# Designing a nanobody against ribosomal protein uL22

The target was large ribosomal subunit protein uL22 from Bdellovibrio bacteriovorus: MEVKASLKYARVGAQKARLVADLVRGKDVNEAVKTLTFLNKKTAGMVKKLIESAVANAEYKKVMDVDSLYVKAIWVDQGPVLKRFRPRAQGRAFGVRKKTSHINVVLEEK

The starting binder was a nanobody of 124 residues: QVQLQESGGGLVQAGGSLRLSCAASGRTDSARLMGWFRQAPGKEREFVAAVYRVLPITYYADSVKGRFTISRDNAKNTVFLQMNSLKPEDTAVYYCAGIRPRYRDLSPARVLYWGKGTQVTVSS

In silico complex, binder last:
């Protein structure tokens, strides 16, 4: 029995998000959330909240044992790059690239 | 060895409020939840409320839903029970507990650590 969640259009590049995702793949949800909490990083906070939302969905259904849940799969898809312009005092506009990604998690009951 | 220290019990009139605290010391990592049980004279110890130490999930006995709120302060390894709209039937010794649940079983059999208890008395 599985529960899924996604964070679409996260303001983080896919490479950085994958490094965090790799830290929790295969861990039970308590250990995963604990690991992400100790990292004290913005990206880790995003993944933590995503896992917590998936756990909340599983608990709401009351058909899964929360203490048996683990991160069966977690992966990151590259999202669109958002382009911004900021005027500069020297008269030339400078493009600012804002990378996004989609973070996906699947929790499973052992 | 885990030590659980309760505080905040006492005498209060019906409709009143109390806030219980439980500070945990020692190695508490084997208990996934911390919470409260209570025992009135002549009755069995019954579940009141619990919260996961890591996950943001709480459980309440039906008899206290909407009146009691459990919370935690992880930096201080402390859990709190805010008890509002107290009734005489809430009179009991309240025990802090560390719980390792199994298949949603939060009965006293799943408790790993008990506190010494604190008396709550609600007068009419």
């Amino acid at each position: 029995m599985e529960v899924k969640a996604s964070l679409k259009y996260a303001r983080v590049g896919a490479q950085k998000a994958r490094l965090v995702a790799d830290l929790v793949r295969g861990k039970d949800v308590n250990e995963a959330v604990k690991t992400l909490t100790f990292l004290n990083k913005k990206t880790a906070g995003m993944v933590k909240k995503l896992i917590e939302s998936a756990v909340a969905n599983a608990e709401y259904k009351k058909v899964m044992d929360v203490d048996s849940l683990y991160v069966k799969a977690i992966w990151v898809d590259q999202g669109p790059v958002l382009k911004r312009f900021r005027p500069r005092a020297q008269g030339r506009a400078f493009g600012v690239r804002k990378k996004t990604s989609h973070i996906n998690v699947v929790l499973e009951e052992k | 060895q885990v030590q659980l220290q309760e505080s905040g019990g006492g005498l209060v009139q019906a409709g009143g409020s109390l806030r219980l605290s439980c500070a945990a010391s020692g190695r508490t990592d084997s208990a996934r939840l911390m919470g409260w049980f209570r025992q009135a004279p002549g009755k069995e110890r019954e579940f009141v409320a619990a919260v996961y130490r890591v996950l943001p999930i709480t459980y309440y006995a039906d008899s206290v839903k909407g009146r009691f709120t459990i919370s935690r302060d992880n930096a201080k390894n402390t859990v709190f029970l805010q008890m509002n709209s107290l009734k005489p039937e809430d009179t009991a010794v309240y025990y802090c507990a560390g719980i390792r649940p199994r298949y949603r079983d939060l009965s006293p059999a799943r408790v790993l650590y008990w506190g010494k208890g604190t008396q709550v008395t609600v007068s009419s």

The site combined helical stretches of the target, around Val29 to Lys34 and Glu52 to Glu59, with Asp28 and the segment from Lys62 to Asp67. Residues are numbered sequentially along each chain, without an antibody numbering scheme. The structures were computed, and every binding outcome came from scoring their interfaces rather than from measurement.

In the starting model, the nanobody's Arg32 (CDR1) and Tyr52 (CDR2) met the target's Asp67. Its CDR2 residues Val54 to Ile57 lay across a surface that included the target's Val33, Glu52 and Val66. Binder Tyr59 (CDR2) and Arg104 (CDR3) engaged the target's Glu59. Each step made substitutions in the current lead, initially this starting nanobody, and was judged against it.

Step 1. Tyr59 to His and Arg104 to Val together gave a far poorer predicted binder. The original residues had converged on the target's Glu59, the tyrosine through a hydrogen bond and the arginine through a salt bridge. The variant could not be placed reliably, perhaps because histidine is shorter than tyrosine and valine has no charge.

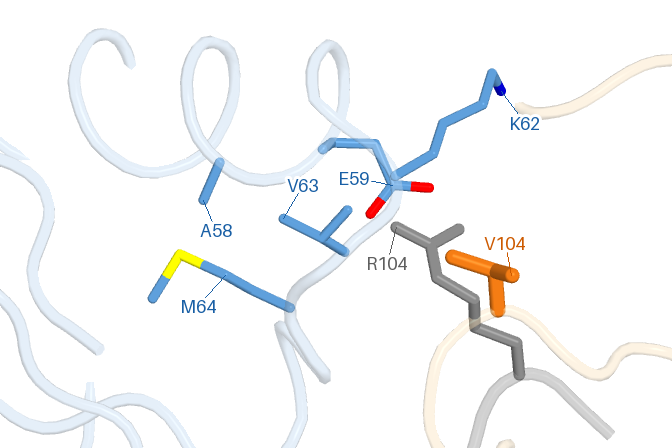
Arg104 to Val near the target's Glu59 and Lys62, with the old side chain gray, the new one orange and target residues blue. Each close-up shows one of several predicted models, with close polar atoms joined by dashes; the discussion ignores those that don't recur across predictions.

Step 2. Tyr59 to Asn, on its own, ranked far worse. No dependable binding pose emerged. Asparagine can donate a hydrogen bond, but it probably lacked the reach and the broad ring with which tyrosine had both bonded to and leaned against the target's Glu59.

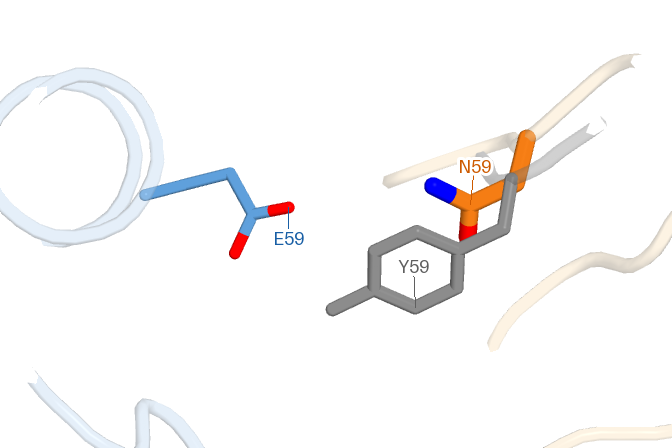
Binder Tyr59 to Asn beside the target's Glu59.

Step 3. With Arg32 to Thr and Arg104 to Asp, the nanobody was expected to be a much weaker binder. These arginines had formed salt bridges with the target's Asp67 and Glu59, respectively. Removing positive charge and adding a carboxylate plausibly suited this acidic surface badly, and the binding pose became uncertain.

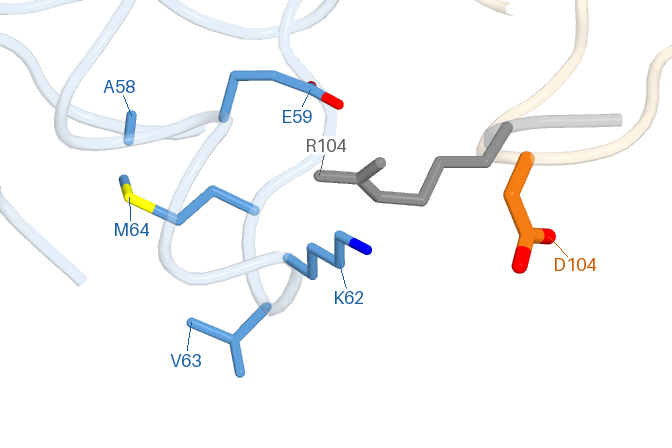
Arg104 to Asp, overlaid on the earlier pose near the target's Glu59 and Lys62.

Step 4. Ile57 to Leu, with Pro101 to Ala in CDR3, outperformed the starting design in silico. Leucine kept isoleucine's contacts with the target's Glu59 and Val66, while alanine settled against Asp67, which proline had only grazed. Binder Arg32 gained a hydrogen bond to the backbone of Asp67, and the backbone of binder Arg102 also bonded to that residue, although Arg104 lost its salt bridge. Removing proline may have freed the loop to fit more closely, but neither substitution was tested alone. This pair became the current lead.

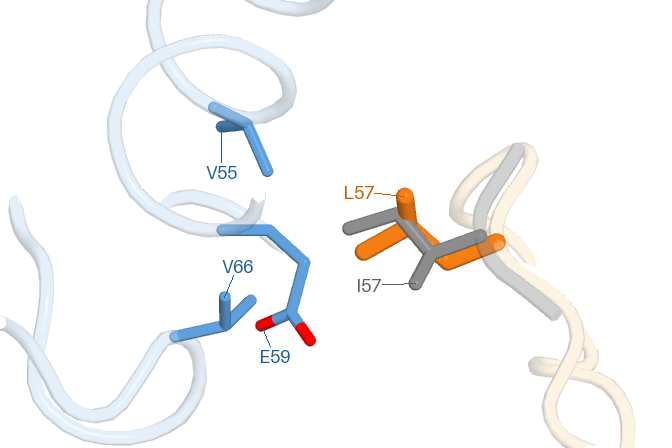
Ile57 to Leu among the target's Val55, Glu59 and Val66.

Step 5. Tyr52 to Lys plus Leu57 to Tyr, both in CDR2, ranked much worse. Tyr52 had rested against the target's Asp67 and hydrogen-bonded to it, while Leu57 had touched Glu59 and Val66. A flexible lysine may have been a poor replacement for the ring, or the new tyrosine too bulky. The prediction offered no trustworthy complex to tell which.

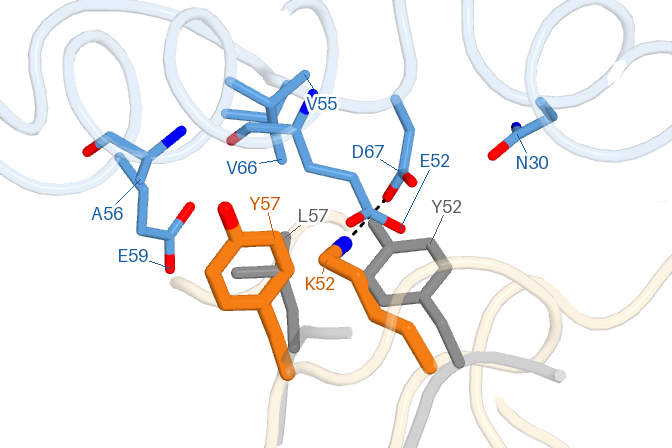
Leu57 to Tyr and Tyr52 to Lys, with the target's Glu59, Val66 and Asp67.

Step 6. Combining Tyr52 to Asn with Val54 to Met produced a much poorer predicted binder. Its position on the target was unresolved. Asparagine removed the ring beside the target's Asp67, and methionine put a long, flexible chain where compact valine had met Val33 and Lys34. Either could have loosened the fit.

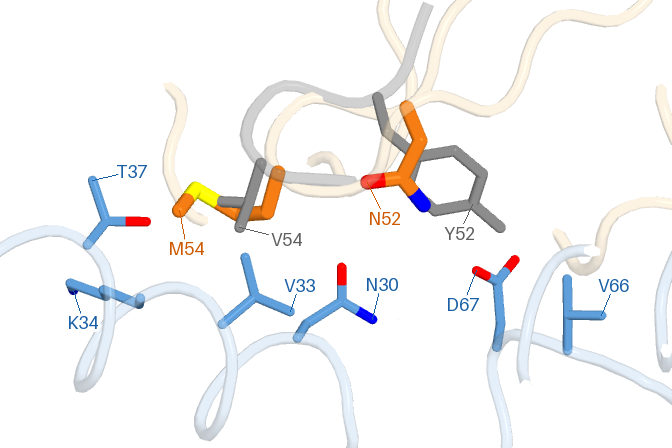
Val54 to Met and Tyr52 to Asn near the target's Val33, Lys34 and Asp67.

Step 7. Tyr52 to Gln underperformed the current lead in silico. Glutamine hydrogen-bonded to the target's Asp67 and Asn30, but did not reproduce the ring's packing against Asp67. Nearby contacts shifted, and binder Arg32 lost its backbone hydrogen bond to Asp67 and a salt bridge it made with Asp28 in the lead. Hydrogen bonding alone apparently did not replace tyrosine, whose shape may also have supported its neighbors.

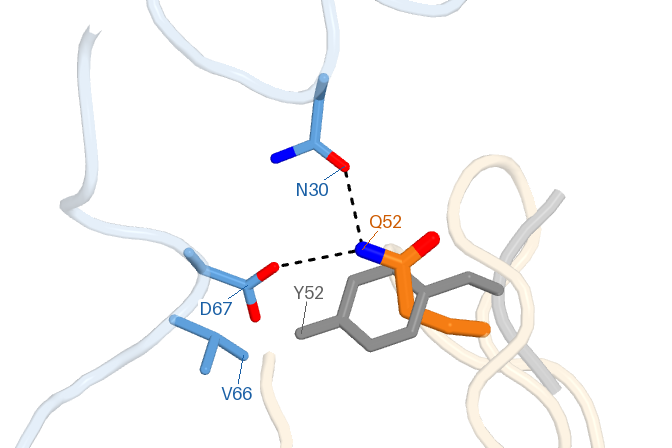
Tyr52 to Gln with the target's Asn30, Val66 and Asp67.

Step 8. The single substitution Arg32 to Phe was expected to give a far weaker binder. Phenylalanine lay against the target's Asn30 and Asp67, but could not supply arginine's salt bridges to Asp28 and Asp67 or its backbone hydrogen bond. Binder Val54, Leu55 and Ala101 also lost contacts. This position seemed to need charge and hydrogen bonding more than bulk.

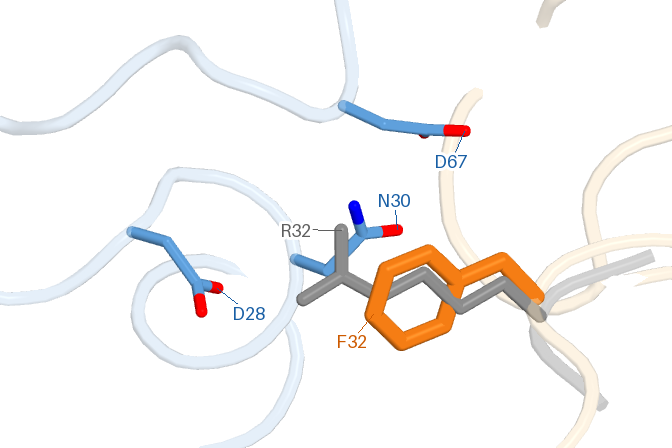
Arg32 to Phe beside the target's Asp28, Asn30 and Asp67.

Step 9. A variant carrying Tyr52 to Gly and Arg102 to Asn ranked far below the current lead. It had no convincing docked arrangement. Glycine stripped away the side chain that had held the target's Asp67. Arg102 had bonded to Asp67 through its backbone, which asparagine could in principle still do, so the missing tyrosine was the likelier, though unproven, cause.

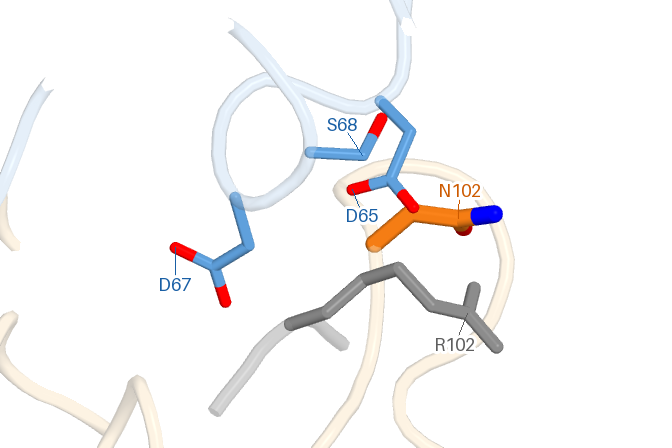
Arg102 to Asn near the target's Asp65, Asp67 and Ser68.

Step 10. Val54 to Ile made a better predicted binder. Isoleucine touched the same target residues, Val33 and Lys34, and binder Arg32 lost its hydrogen bond to the backbone of Asp67, so the contacts did not readily explain the gain. The extra carbon may have filled the space more snugly while preserving valine's branched shape. The substitution was carried into the current lead.

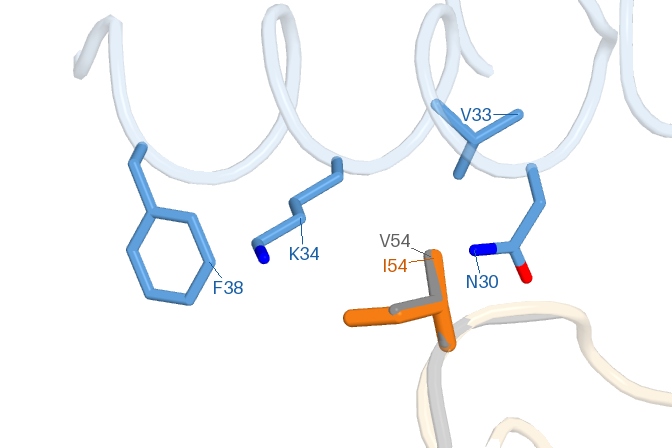
Val54 to Ile near the target's Asn30, Val33, Lys34 and Phe38.

Step 11. Leu55 to Arg, paired with Arg102 to Tyr, underperformed by a wide margin in silico. Leu55 had nestled against the target's Val29, Asn30 and Val33, a largely nonpolar spot unlikely to welcome a charge. Arg102 by then formed a salt bridge with the target's Glu59, which tyrosine could not maintain. No reliable pose remained.

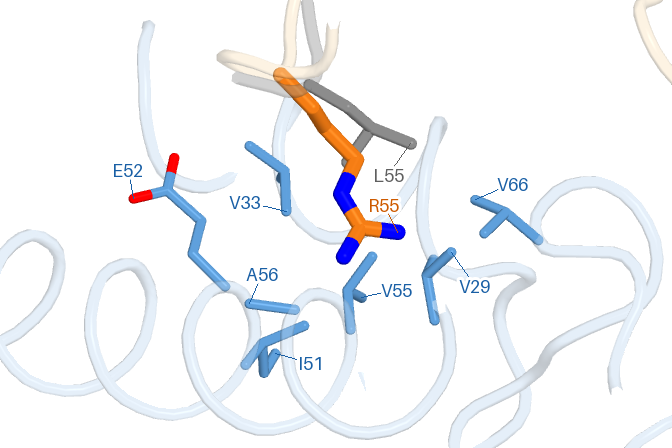
Leu55 to Arg, superimposed on the earlier pose near the target's Val29, Val33 and Val55.

Step 12. Arg32 to Gly and Leu57 to Tyr left the nanobody a far poorer predicted binder. The model could not settle on a complex. Glycine gave up the salt bridges to the target's Asp28 and Asp67, which, judging by step 8, could have been enough. Whether tyrosine fitted beside the target's Val66 stayed an open question.

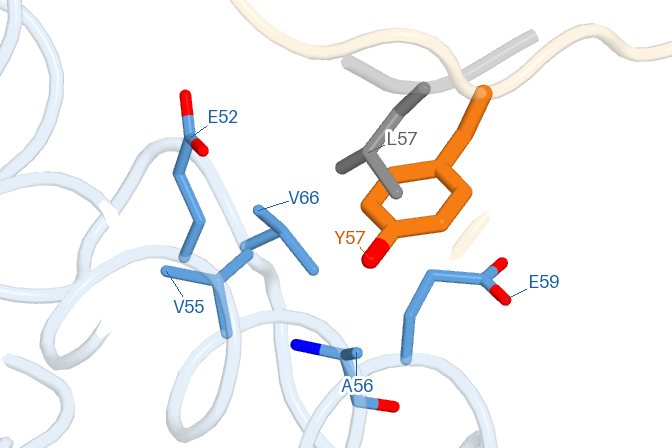
Leu57 to Tyr beside the target's Val55, Glu59 and Val66.

Step 13. After Leu55 to Ile and Tyr59 to Arg, the design ranked much worse. Isoleucine moved the branch point of a side chain touching the target's Val29 and Val33. Arginine might have paired with the target's Glu59, but no well-defined interface appeared. As in step 2, losing the tyrosine ring may have mattered.

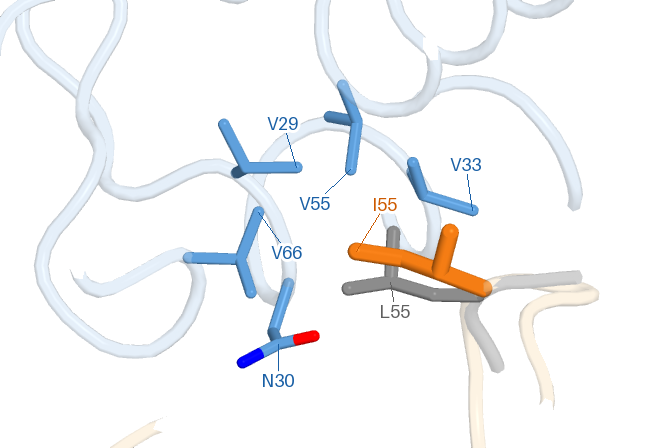
Leu55 to Ile among the target's Val29, Asn30 and Val33.

Step 14. Arg32 to Tyr with Leu55 to Ile was expected to yield a much weaker binder. Its placement was again doubtful. Tyrosine offered a hydroxyl, but no positive charge for the target's Asp28 and Asp67. Since Leu55 to Ile had again accompanied another disruptive change, its own effect could not be read.

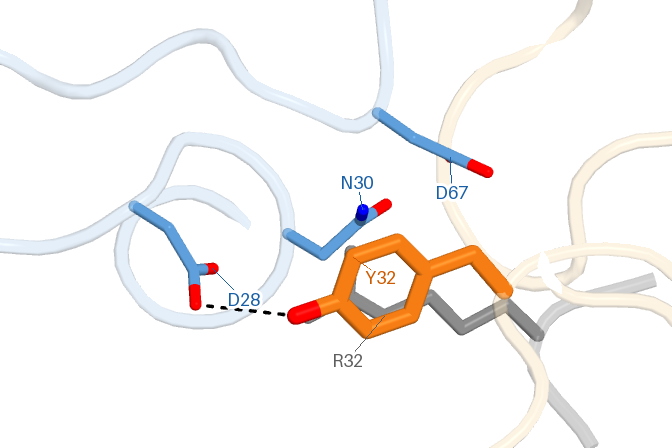
Arg32 to Tyr facing the target's Asp28, Asn30 and Asp67.

Step 15. Tyr52 to Arg, together with Ile54 back to Val, ranked worse. The new arginine formed a salt bridge with the target's Asp67 and touched Val66, while valine contacted Asn30, Val33 and Lys34. However, binder Arg32 lost its bridge to Asp28, and binder Leu55 slipped from Val33. The reversion undid the substitution favored in step 10, so the decline could not be assigned to arginine alone.

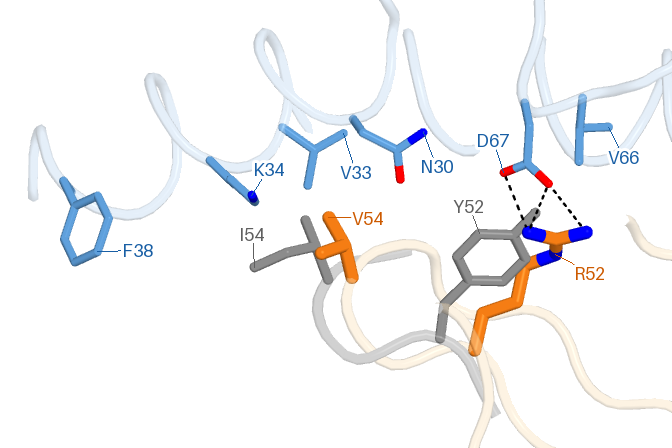
Ile54 to Val and Tyr52 to Arg, with the target's Val33, Lys34, Val66 and Asp67.

Step 16. Leu33 to Ala in CDR1 and Leu57 to Gly underperformed heavily in silico. Binder Leu33 had made no consistent contact with the target, though it may have supported the nanobody's loops. Glycine removed the side chain lying against the target's Glu59 and Val66, probably leaving a gap. The resulting pose was too uncertain to interpret.

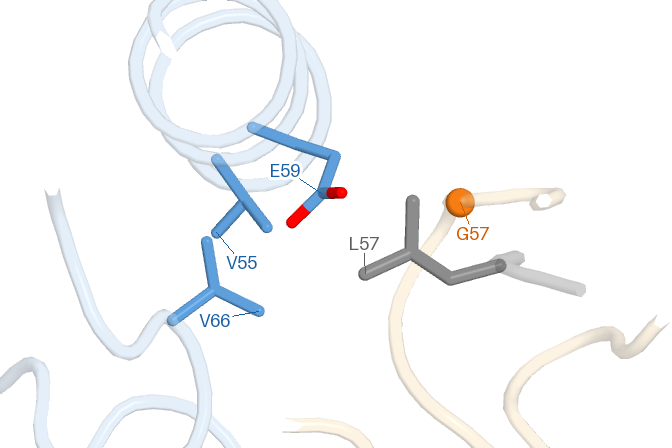
Leu57 to Gly near the target's Val55, Glu59 and Val66.

Step 17. Tyr52 to Lys and Tyr59 to Lys made for a much poorer predicted binder. Although the tyrosines' target partners, Asp67 and Glu59, were acidic, the lysines produced no credible binding arrangement. Opposite charge was apparently insufficient without the rings' rigid shape and packing surface.

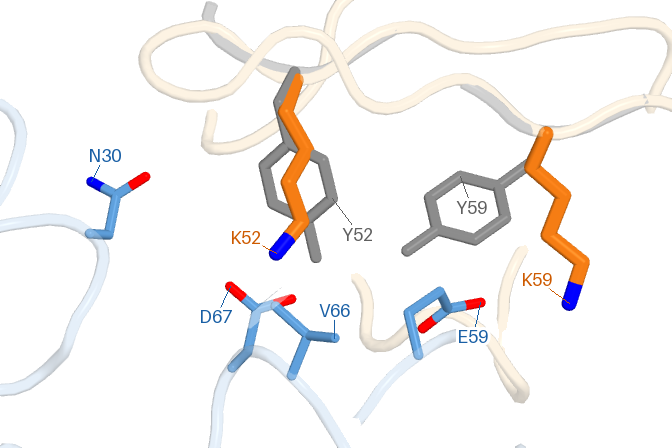
Tyr52 to Lys and Tyr59 to Lys, laid over the earlier pose near the target's Glu59 and Asp67.

Step 18. Tyr103 to Asn and Leu106 to Phe, both in CDR3, ranked better than the current lead. Tyr103 had been resting on the target's Asp67, whereas asparagine lay against Asp65 and made a backbone hydrogen bond with it. Binder Arg102 switched its salt bridge from the target's Glu59 to Asp65, and Arg104 regained its bridge to Glu59. Binder Ile54 picked up Asn30, while Leu55 and Ala101 each lost some contact. Neither leucine nor phenylalanine at 106 steadily touched the target. The pair may have repositioned the loop, though their contributions were not separated, and both were kept.

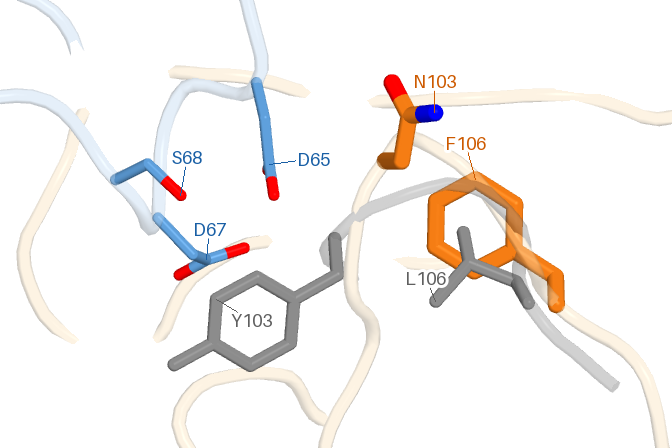
Tyr103 to Asn and Leu106 to Phe, with the target's Asp65, Asp67 and Ser68.

The design from step 18 was the best overall, ranking far better than the start with a confidently predicted interface. It carried Val54 to Ile, Ile57 to Leu, Pro101 to Ala, Tyr103 to Asn and Leu106 to Phe.

Its sequence was: QVQLQESGGGLVQAGGSLRLSCAASGRTDSARLMGWFRQAPGKEREFVAAVYRILPLTYYADSVKGRFTISRDNAKNTVFLQMNSLKPEDTAVYYCAGIRARNRDFSPARVLYWGKGTQVTVSS

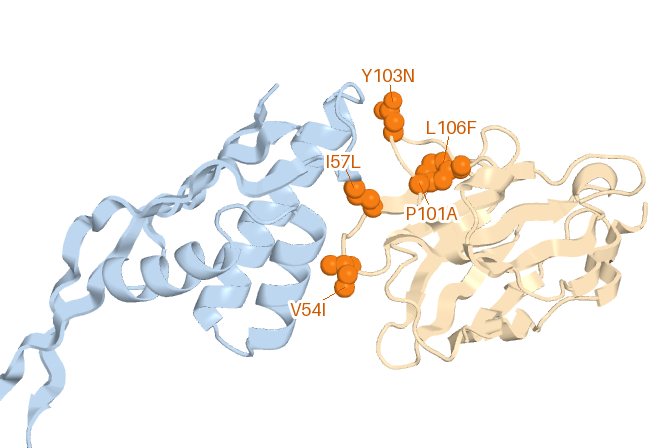
The final complex, with the target pale blue, the binder pale orange and side chains that differ from the start as orange spheres.

For this target, the predictions favored a binder that met the acidic residues with well-placed arginines and tyrosines. Binder Arg32 bridged the target's Asp28 and Asp67, while Tyr52 and Tyr59 combined ring packing with hydrogen bonds to Asp67 and Glu59. Single substitutions supported keeping each of these. In CDR3, the favored arrangement paired Arg102 and Asn103 with the target's Asp65, and Arg104 with Glu59 and the backbone of Lys62 and Met64, although these positions were only changed in combination.

The nonpolar surface was best matched by branched aliphatic side chains: binder Ile54 and Leu55 against the target's Val33, and Leu57 against Val66, with Pro56 resting on the target's Glu52. The predictions argued against removing the charge at binder position 32 or exchanging either CDR2 tyrosine for a smaller polar residue or a flexible cation. More tentatively, they disfavored a charge at 55, a large ring or glycine at 57, and an acidic or nonpolar side chain at 104.